# A two-helix minibinder against a Bacteroidia response regulator receiver domain

The surface this binder covered ran from a loop and a helix, across a strand, and along the target's last helix to its tail, mixing aromatic and aliphatic side chains with scattered charges. The target was the receiver domain of a response regulator protein from Bacteroidia. All structures and binding effects here were computed, and none was tested by experiment.

Target sequence: MNKTFESEVLLIEDNPNDAELTIRAVKKQGMGIKIHHVKDGEEAMNFLFDENRKVHRQQIAKIKVIFLDLKLPKIMGLEILRELKDNPHTSHIPVIILSSSREDSDINTAYHYGVNGYIVKPVIYEDYTDAIQNAARFWLFINETIRI

Starting binder: MSFAEEMRERIILNLSLMRRAMQRQLDLVERKQRVLAELGDDSPRARRLAQRLAERKAWIRSIIAELERKLRAARAA

The predicted pose of the binder on its target:
């Protein structure tokens, strides 16, 4: 049994090469960062919600950021984003879109749904690593919930 | 367009999107600062919250400044 209850990062990415690159970039921010990786939209929804669309609160209790590929098998990334941001138990979790799409319509829709960041997948590894590392550094370590 | 030009355009786009995301976070912090100030609470807890908001604001501003420098450099190349 893996320890999914300790995960600090949820990575939703069907491309294994992109997933590996993202995981490496995140772990450069700290070797102890716990990452849970799912490979399609159905796995993502089953991790986040039960069959009655109730949030799996224990599984997500320690998640500080979700990296979400826009194009996924089965359930599309924009649908997952909308579900996360419409649910009061998950809407506070930062979501960063990872996508090859540079289309204004995709970017604008993601921000309309409340995405916290959008990273366009670059052609080369070094640029992708830098973008992911900056997002991870802010959302994992600098971002804090400050309640009034 | 060439590989180098496409790569530069993607770098500029990613920097721009990160800068916009950080601007949204700055706006949220400034809203929270306004709410806290309007409450008029000068308890020790309220002072700690105000300090944390100020620190968060300074950090976000430093990130935005660095992103703007990188954008200027990328656009000049």
């Amino acid at each position: 049994m893996n320890k999914t209850f300790e995960s600090e990062v949820l990575l939703i990415e069907d491309n294994p090469n992109d997933a590996e690159l993202t995981i490496r970039a995140v772990k450069k921010q700290g070797m102890g960062i716990k990452i849970h990786h799912v490979k399609d939209g159905e796995e993502a929804m089953n991790f986040l919600f039960d069959e009655n669309r109730k949030v799996h609160r224990q599984q997500i209790a320690k998640i500080k950021v979700i990296f979400l590929d826009l194009k996924l098998p089965k359930i599309m990334g924009l649908e997952i984003l909308r579900e996360l941001k419409d649910n009061p138990h998950t809407s506070h979790i930062p979501v960063i879109i990872l996508s090859s799409s540079r289309e204004d319509s995709d970017i604008n829709t993601a921000y309309h749904y409340g995405v916290n960041g959008y990273i366009v997948k670059p052609v080369i590894y070094e640029d992708y690593t830098d973008a992911i590392q900056n997002a991870a550094r802010f959302w994992l370590f600098i971002n804090e919930t400050i309640r009034i | 367009m060439s590989f180098a030009e496409e790569m530069r355009e993607r770098i500029i786009l990613n920097l721009s999107l990160m800068r916009r995301a950080m601007q949204r976070q700055l706006d949220l912090v400034e809203r929270k600062q306004r709410v806290l100030a309007e409450l008029g609470d000068d308890s020790p807890r309220a002072r700690r919250l105000a300090q944390r908001l100020a620190e968060r604001k300074a950090w976000i501003r430093s990130i935005i400044a660095e992103l703007e420098r990188k954008l200027r450099a990328a656009r000049a190349a």

The binder had 77 residues, so any higher residue number belongs to the target. Its first helix initially stretched from the target's Arg102 and Val123 to Ile148, while its second lay against Phe138 and Ile142. Each round made one or two swaps in the parent sequence, the best design up to that point.

## Round 1: M22Y

M22Y, in the first helix, gave a poorer predicted binder. Met22 had rested against the target's Phe138 and Trp139, and the variant could not be placed reliably. A rigid ring may have fitted there less easily than flexible methionine.

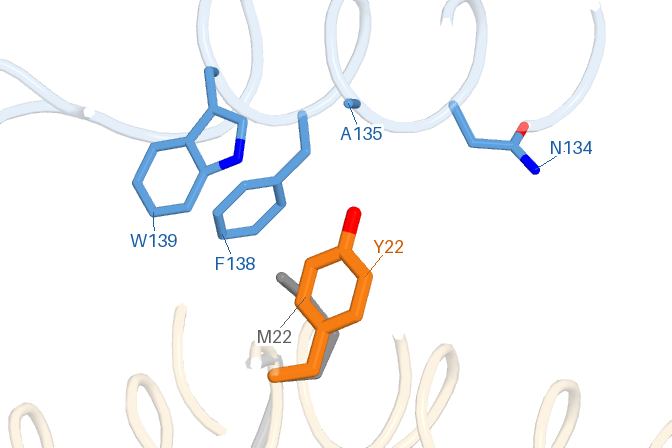
M22Y is shown near Phe138 and Trp139, with the old side chain gray, the new one orange and target residues blue. Throughout, dashed lines are the polar contacts of just the one model drawn; the discussion ignores those that don't recur across predictions.

## Round 2: M18Y and R56N

M18Y and R56N, one in each helix, came out ahead in the prediction and were carried forward. Met18 had touched the target's Asn134 and Ala135; in a shifted pose, Tyr18 lay against Asp130 and Ala131 and hydrogen-bonded to Asn134 and the Asp130 backbone. Asn56 gave up arginine's hydrogen bonds to Asn143 and Glu144 and settled beside Ile142. Tyrosine's mix of ring and hydroxyl plausibly suited its partly polar site, but neither swap was tested alone.

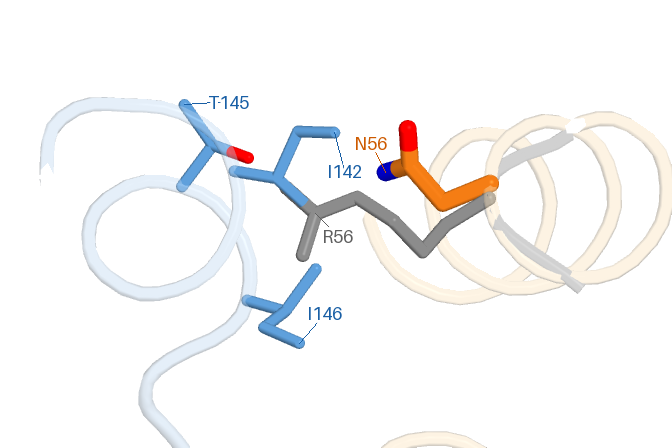
R56N is shown near Ile142, Thr145 and Ile146, with the old binder laid onto the new pose.

## Round 3: L17F

With L17F, predicted affinity was much lower. Leu17, in the first helix, had nestled against the target's Ile107 and Tyr118. No dependable pose emerged with phenylalanine, whose ring was perhaps too bulky.

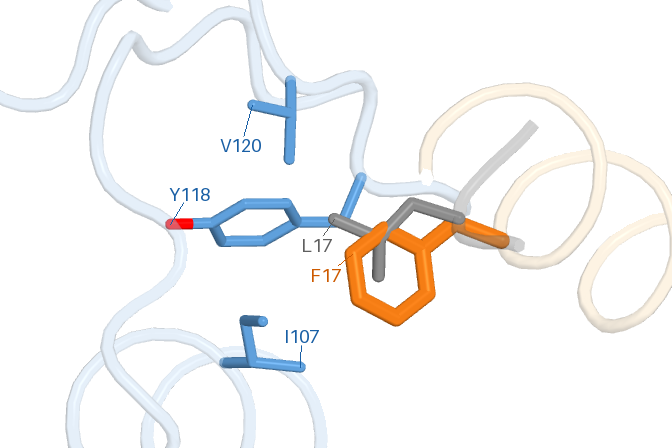
L17F is shown with Ile107, Tyr118 and Val120.

## Round 4: L17I

L17I was far inferior by the score. The contact with Ile107 and Tyr118 gave way to an uncertain pose. Isoleucine matches leucine in size but branches nearer the backbone, so shape apparently mattered too.

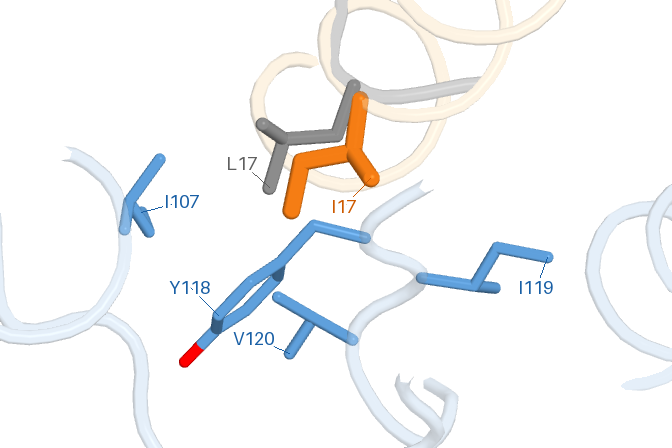
L17I is laid onto the earlier pose beside Ile107 and Tyr118.

## Round 5: R24S

R24S made a better predicted binder and became the parent sequence. Arg24, in the first helix, had leaned on the target's Tyr111, whereas serine only grazed Asn116, and the binder's Gln25 lost touch with Trp139. These contacts did not explain the gain.

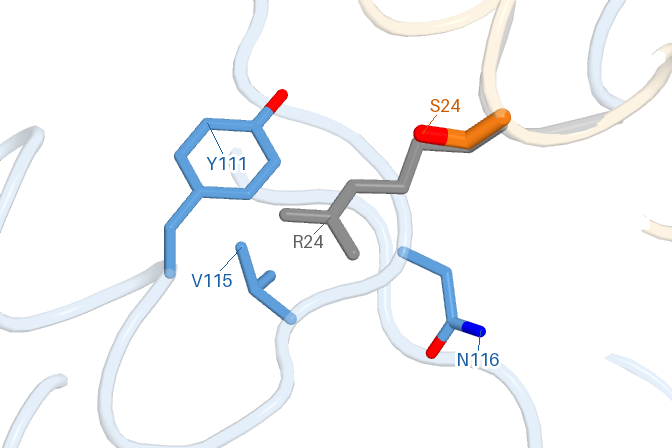
R24S is shown with Tyr111, Val115 and Asn116.

## Round 6: N14W and I60V

Together, N14W and I60V came out far behind in the prediction. Asn14 had touched the target's Val120; tryptophan added a hydrogen bond to that backbone and reached Asp127 and Tyr128, but the binder's Tyr18 lost its hold on Asp130. In the second helix, shortening Ile60 left it scarcely reaching Phe138. Either crowding or thinner packing could have been responsible.

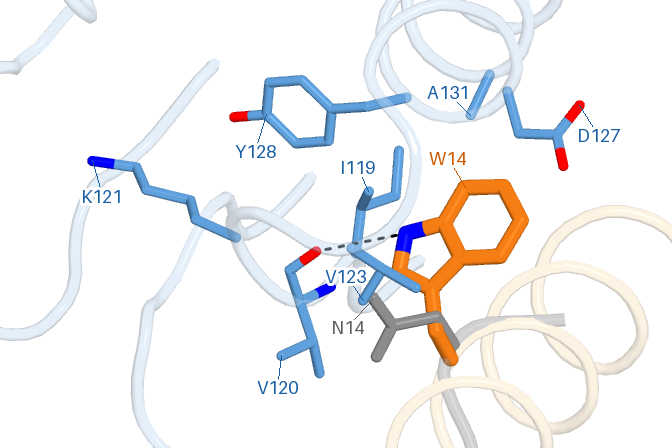
N14W is shown with Val120, Asp127 and Tyr128.

## Round 7: A21R and K32Y

Predicted affinity dropped sharply with A21R and K32Y, both in the first helix. Ala21 had skimmed the target's Tyr111, Asn116 and Gly117, and Lys32 had lain along Ile146 and Ile148. The model found no convincing arrangement, and either bulkier residue might have interfered.

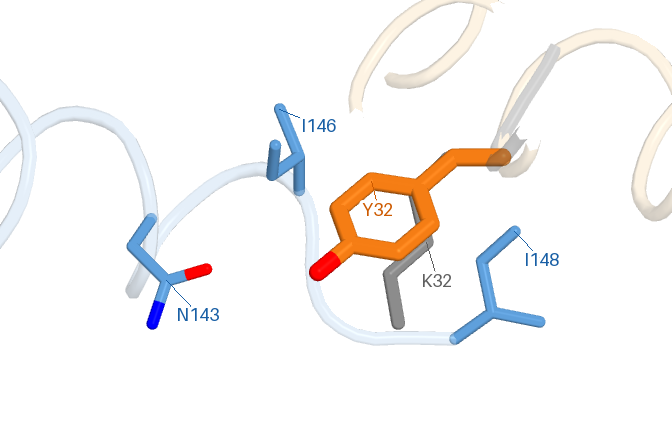
K32Y is laid onto the earlier pose beside Ile146 and Ile148.

## Round 8: L28V and I60F

L28V with I60F produced a much poorer predicted binder. Leu28 and Ile60 had met the target's Phe138 from different helices, with Leu28 also touching Trp139. The variant's placement was uncertain, possibly because shrinking one and enlarging the other spoiled their fit around that ring.

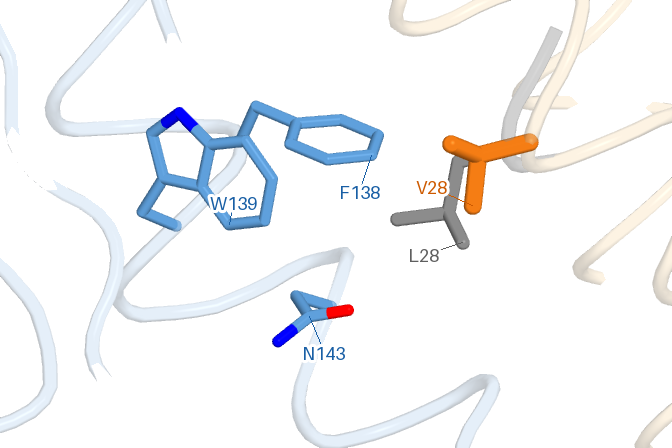
L28V is laid onto the earlier pose beside Phe138 and Trp139.

## Round 9: W59L

By the score, W59L was greatly inferior. Trp59, in the second helix, had spanned the target's Asn134, Arg137 and Ile142, while leucine reached only Ile142. The pose shifted and the binder's Tyr18 lost its bond to Asp130, suggesting that the broad ring had helped position the whole binder.

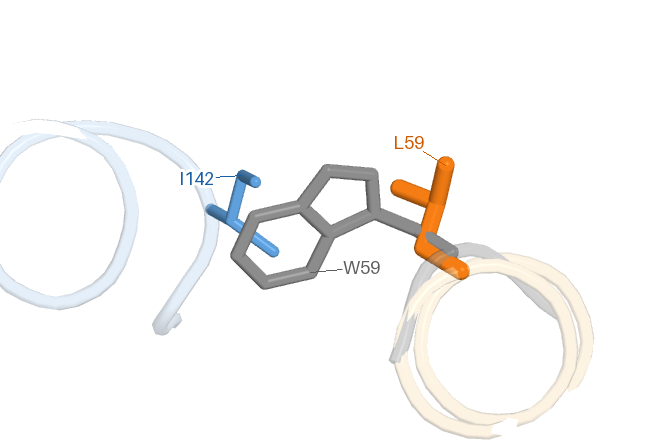
W59L is shown beside Ile142, with the old binder laid onto the new pose.

## Round 10: I63F

I63F, one turn further along, finished far behind in the prediction. Both side chains touched the target's Asn134, but the binder moved, separating Ile11 from Val123 and Ile124 and again breaking Tyr18's bond to Asp130. The larger ring probably nudged it out of position.

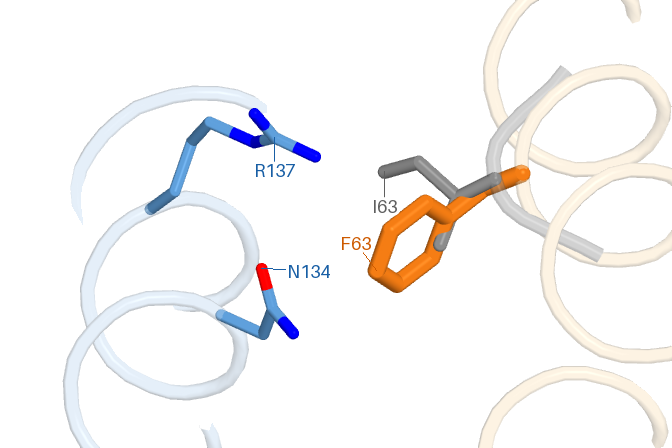
I63F is shown near Asn134 and Arg137, with the old binder laid onto the new pose.

## Round 11: M7F and N14R

The first-helix swaps M7F and N14R left predicted affinity far lower. Met7 had only brushed the target's Val123, and Asn14 had sat against Val120. No reliable pose remained. Arginine might have been repelled by the target's Arg102, though its effect could not be separated from phenylalanine's.

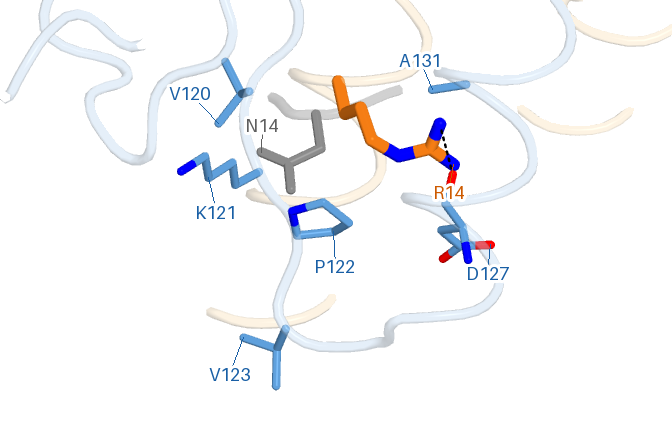
N14R is shown with Val120, Val123 and Asp127.

## Round 12: A21E and A37E

A21E and A37E yielded a poorer predicted binder. Glu21 pressed against the target's Gly117, which alanine had only skimmed, while binder position 37 made no lasting contact either way. Partly burying a charge at 21 was a plausible but unproven cost.

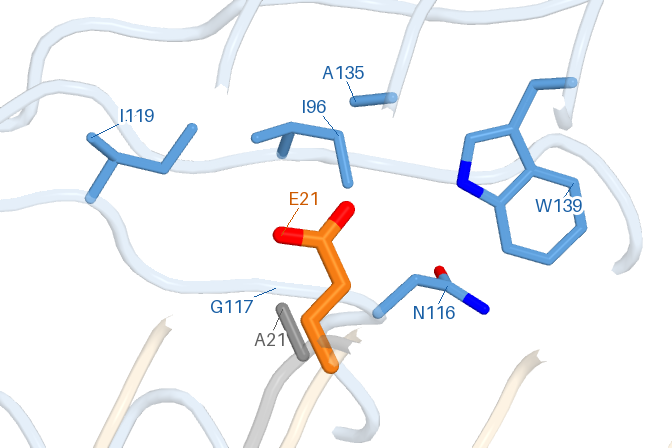
A21E is shown with Asn116, Gly117 and Trp139.

## Round 13: L15E

L15E proved far inferior by the score. Leu15, in the first helix, had lightly touched the target's Asp127, and the variant could not be positioned with any certainty. Repulsion between the two acidic side chains was a likely reason.

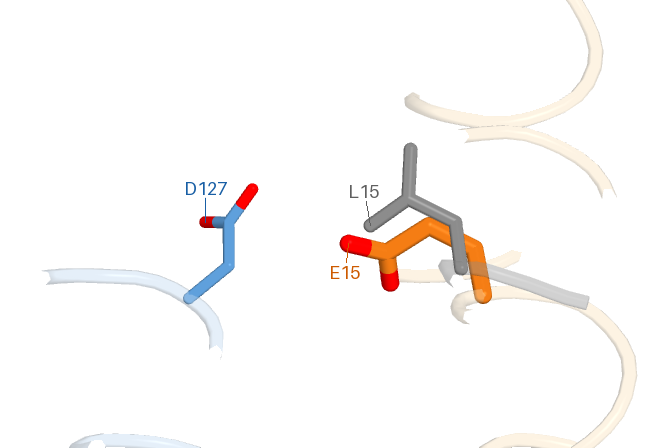
L15E is shown beside Asp127.

## Round 14: M22Q and V29K

The prediction put M22Q with V29K far behind. In the parent sequence, Met22 just reached the target's Asn134, and Val29 rested on Phe138. Both swaps made the first helix's hydrophobic face more polar, which may explain why no trustworthy pose appeared.

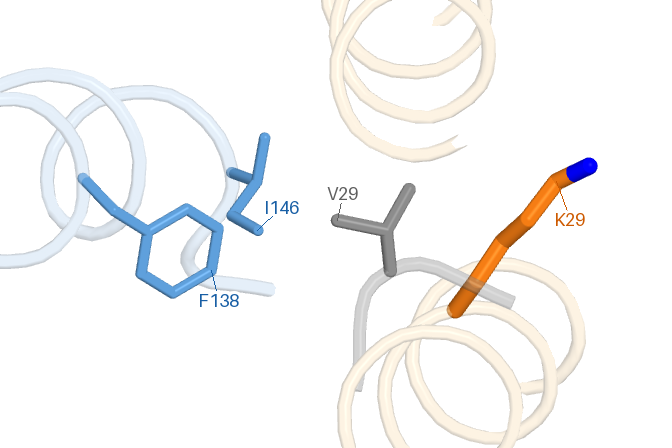
V29K is laid onto the earlier pose beside Phe138 and Ile146.

## Round 15: L17K

L17K was a much poorer predicted binder. It put a charge where leucine had met the target's Ile107 and Tyr118, and the pose was unresolved. Taken with the phenylalanine and isoleucine results, this suggested a site needing both leucine's shape and its nonpolar character.

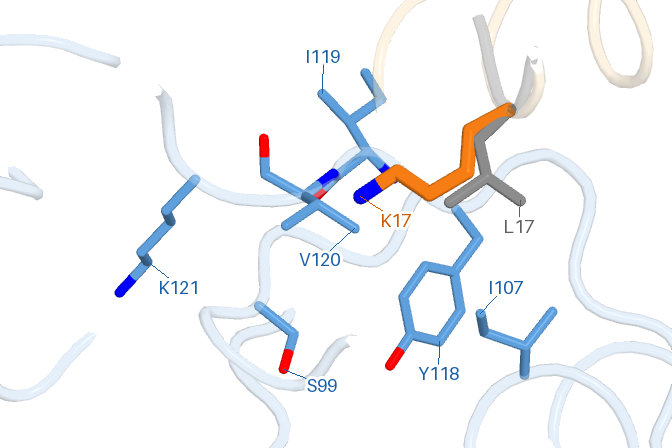
L17K is laid onto the earlier pose beside Ile107 and Tyr118.

## Round 16: Q25P

With Q25P, predicted affinity was much higher, and the swap was kept. Gln25 had touched the target's Phe138, whereas proline met both Phe138 and Trp139. Elsewhere in the binder, Trp59 reached Phe138, Leu15 closed on Asp127, and Lys32 hydrogen-bonded to the Ile146 backbone. Proline usually strains a helix, but here its compact ring may have suited the aromatic pair and allowed closer seating.

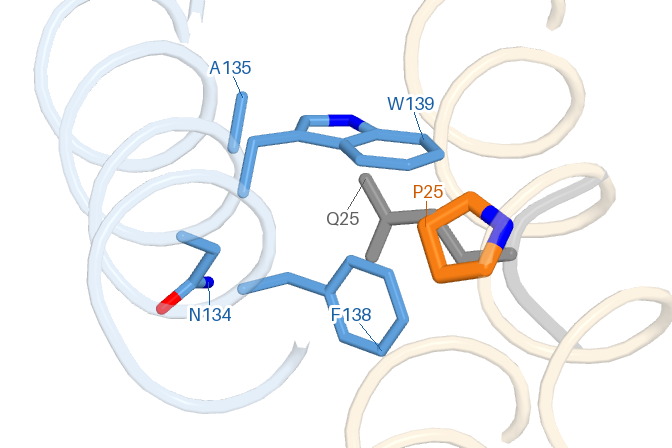
Q25P is shown with Phe138 and Trp139.

## Round 17: I11P and L49M

I11P and L49M came out far behind in the prediction. Ile11, in the first helix, had covered the target's Val123 and Ile124, but proline kept no stable contact. In the second helix, Met49 retained leucine's contact with Ile146 and lost Ile148. A new salt bridge from the binder's Glu6 to Arg102 apparently could not offset weaker packing at both ends.

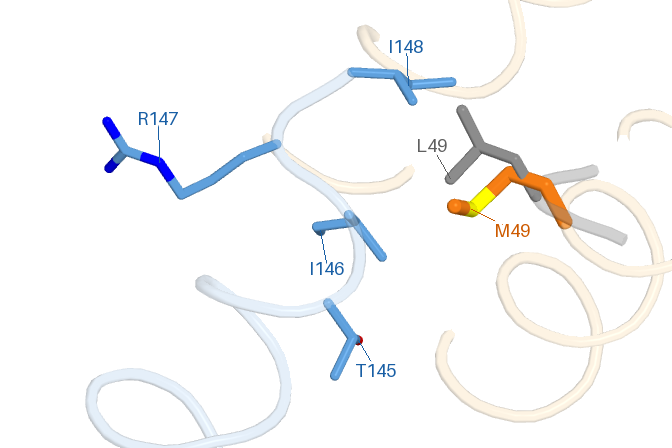
L49M is shown with Ile146 and Ile148.

## Round 18: N14D

N14D left predicted affinity essentially unchanged, so the parent sequence stayed. Aspartate kept asparagine's contact with the target's Val120, adding a salt bridge to Arg102 and a hydrogen bond to the Val123 backbone. The cost of stripping water from the charge may have cancelled those gains.

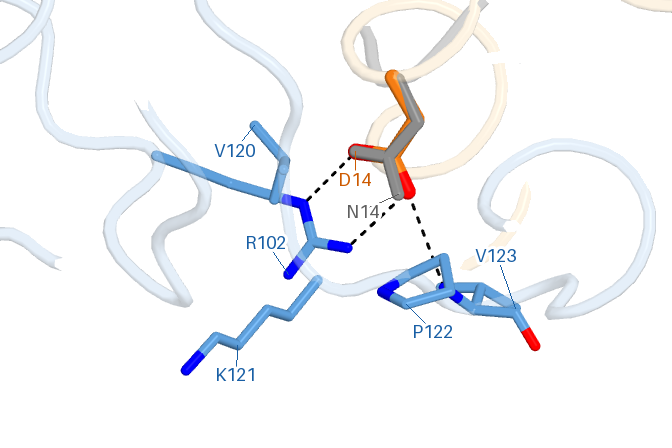
N14D is shown with Arg102, Val120 and Val123.

## Round 19: I11Q and K70L

I11Q with K70L was far inferior by the score. Gln11 abandoned isoleucine's contacts with the target's Val123 and Ile124, while Leu70, in the second helix, could not replace lysine's salt bridge to Asp127. Either loss could have mattered.

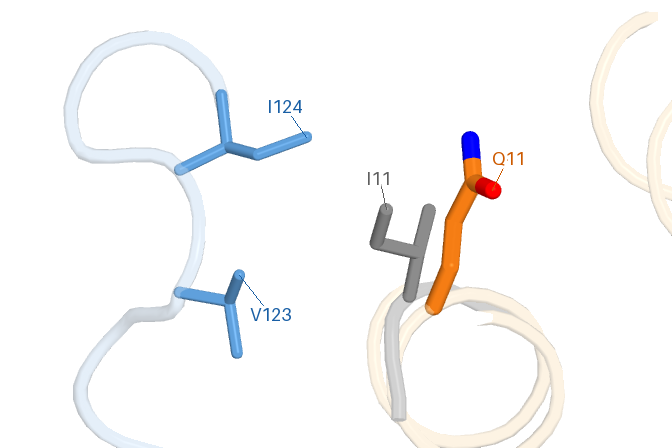
I11Q is shown with Val123 and Ile124.

## The resulting design

The best design carried M18Y, R24S, Q25P and R56N. It was a far better predicted binder than the start, with a confidently modelled interface.

Final binder: MSFAEEMRERIILNLSLYRRAMQSPLDLVERKQRVLAELGDDSPRARRLAQRLAENKAWIRSIIAELERKLRAARAA

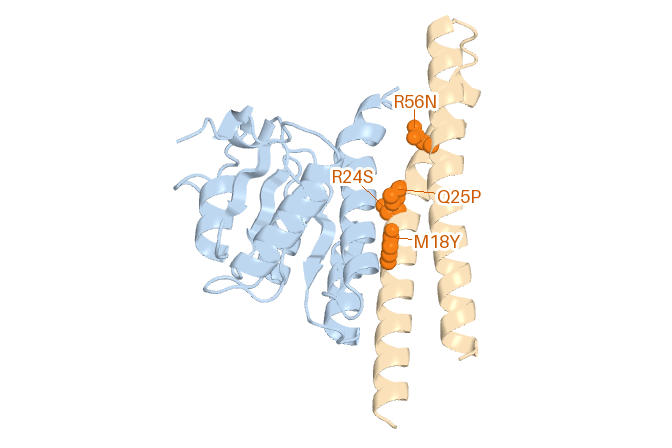
The final complex shows the target in pale blue, the binder in pale orange and the changed side chains as orange spheres.

## What this target wants

The predictions favored close nonpolar packing around the target's Phe138 and Trp139, led by proline at binder position 25 and supported by Leu28, Val29 and Ile60. They also favored leucine at 17 against Ile107 and Tyr118, tryptophan's broad ring at 59, isoleucine at 63 and a short serine at 24.

Evidence from paired swaps was less direct. It supported tyrosine at 18 bonding to Asp130 and Asn134, asparagine at 56, and isoleucine at 11 over Val123 and Ile124. It also pointed to Lys32 and Leu49 along the target's tail, and Lys70 opposite Asp127. Position 14 accepted asparagine or aspartate about equally.

The predictions disfavored aromatic rings at 17, 22 and 63, branching near the backbone or positive charge at 17, glutamate at 15 and, more tentatively, long or charged residues at 21. Overall, they favored side chains that fitted the surface closely, while extra polar bonds alone did not ensure a gain.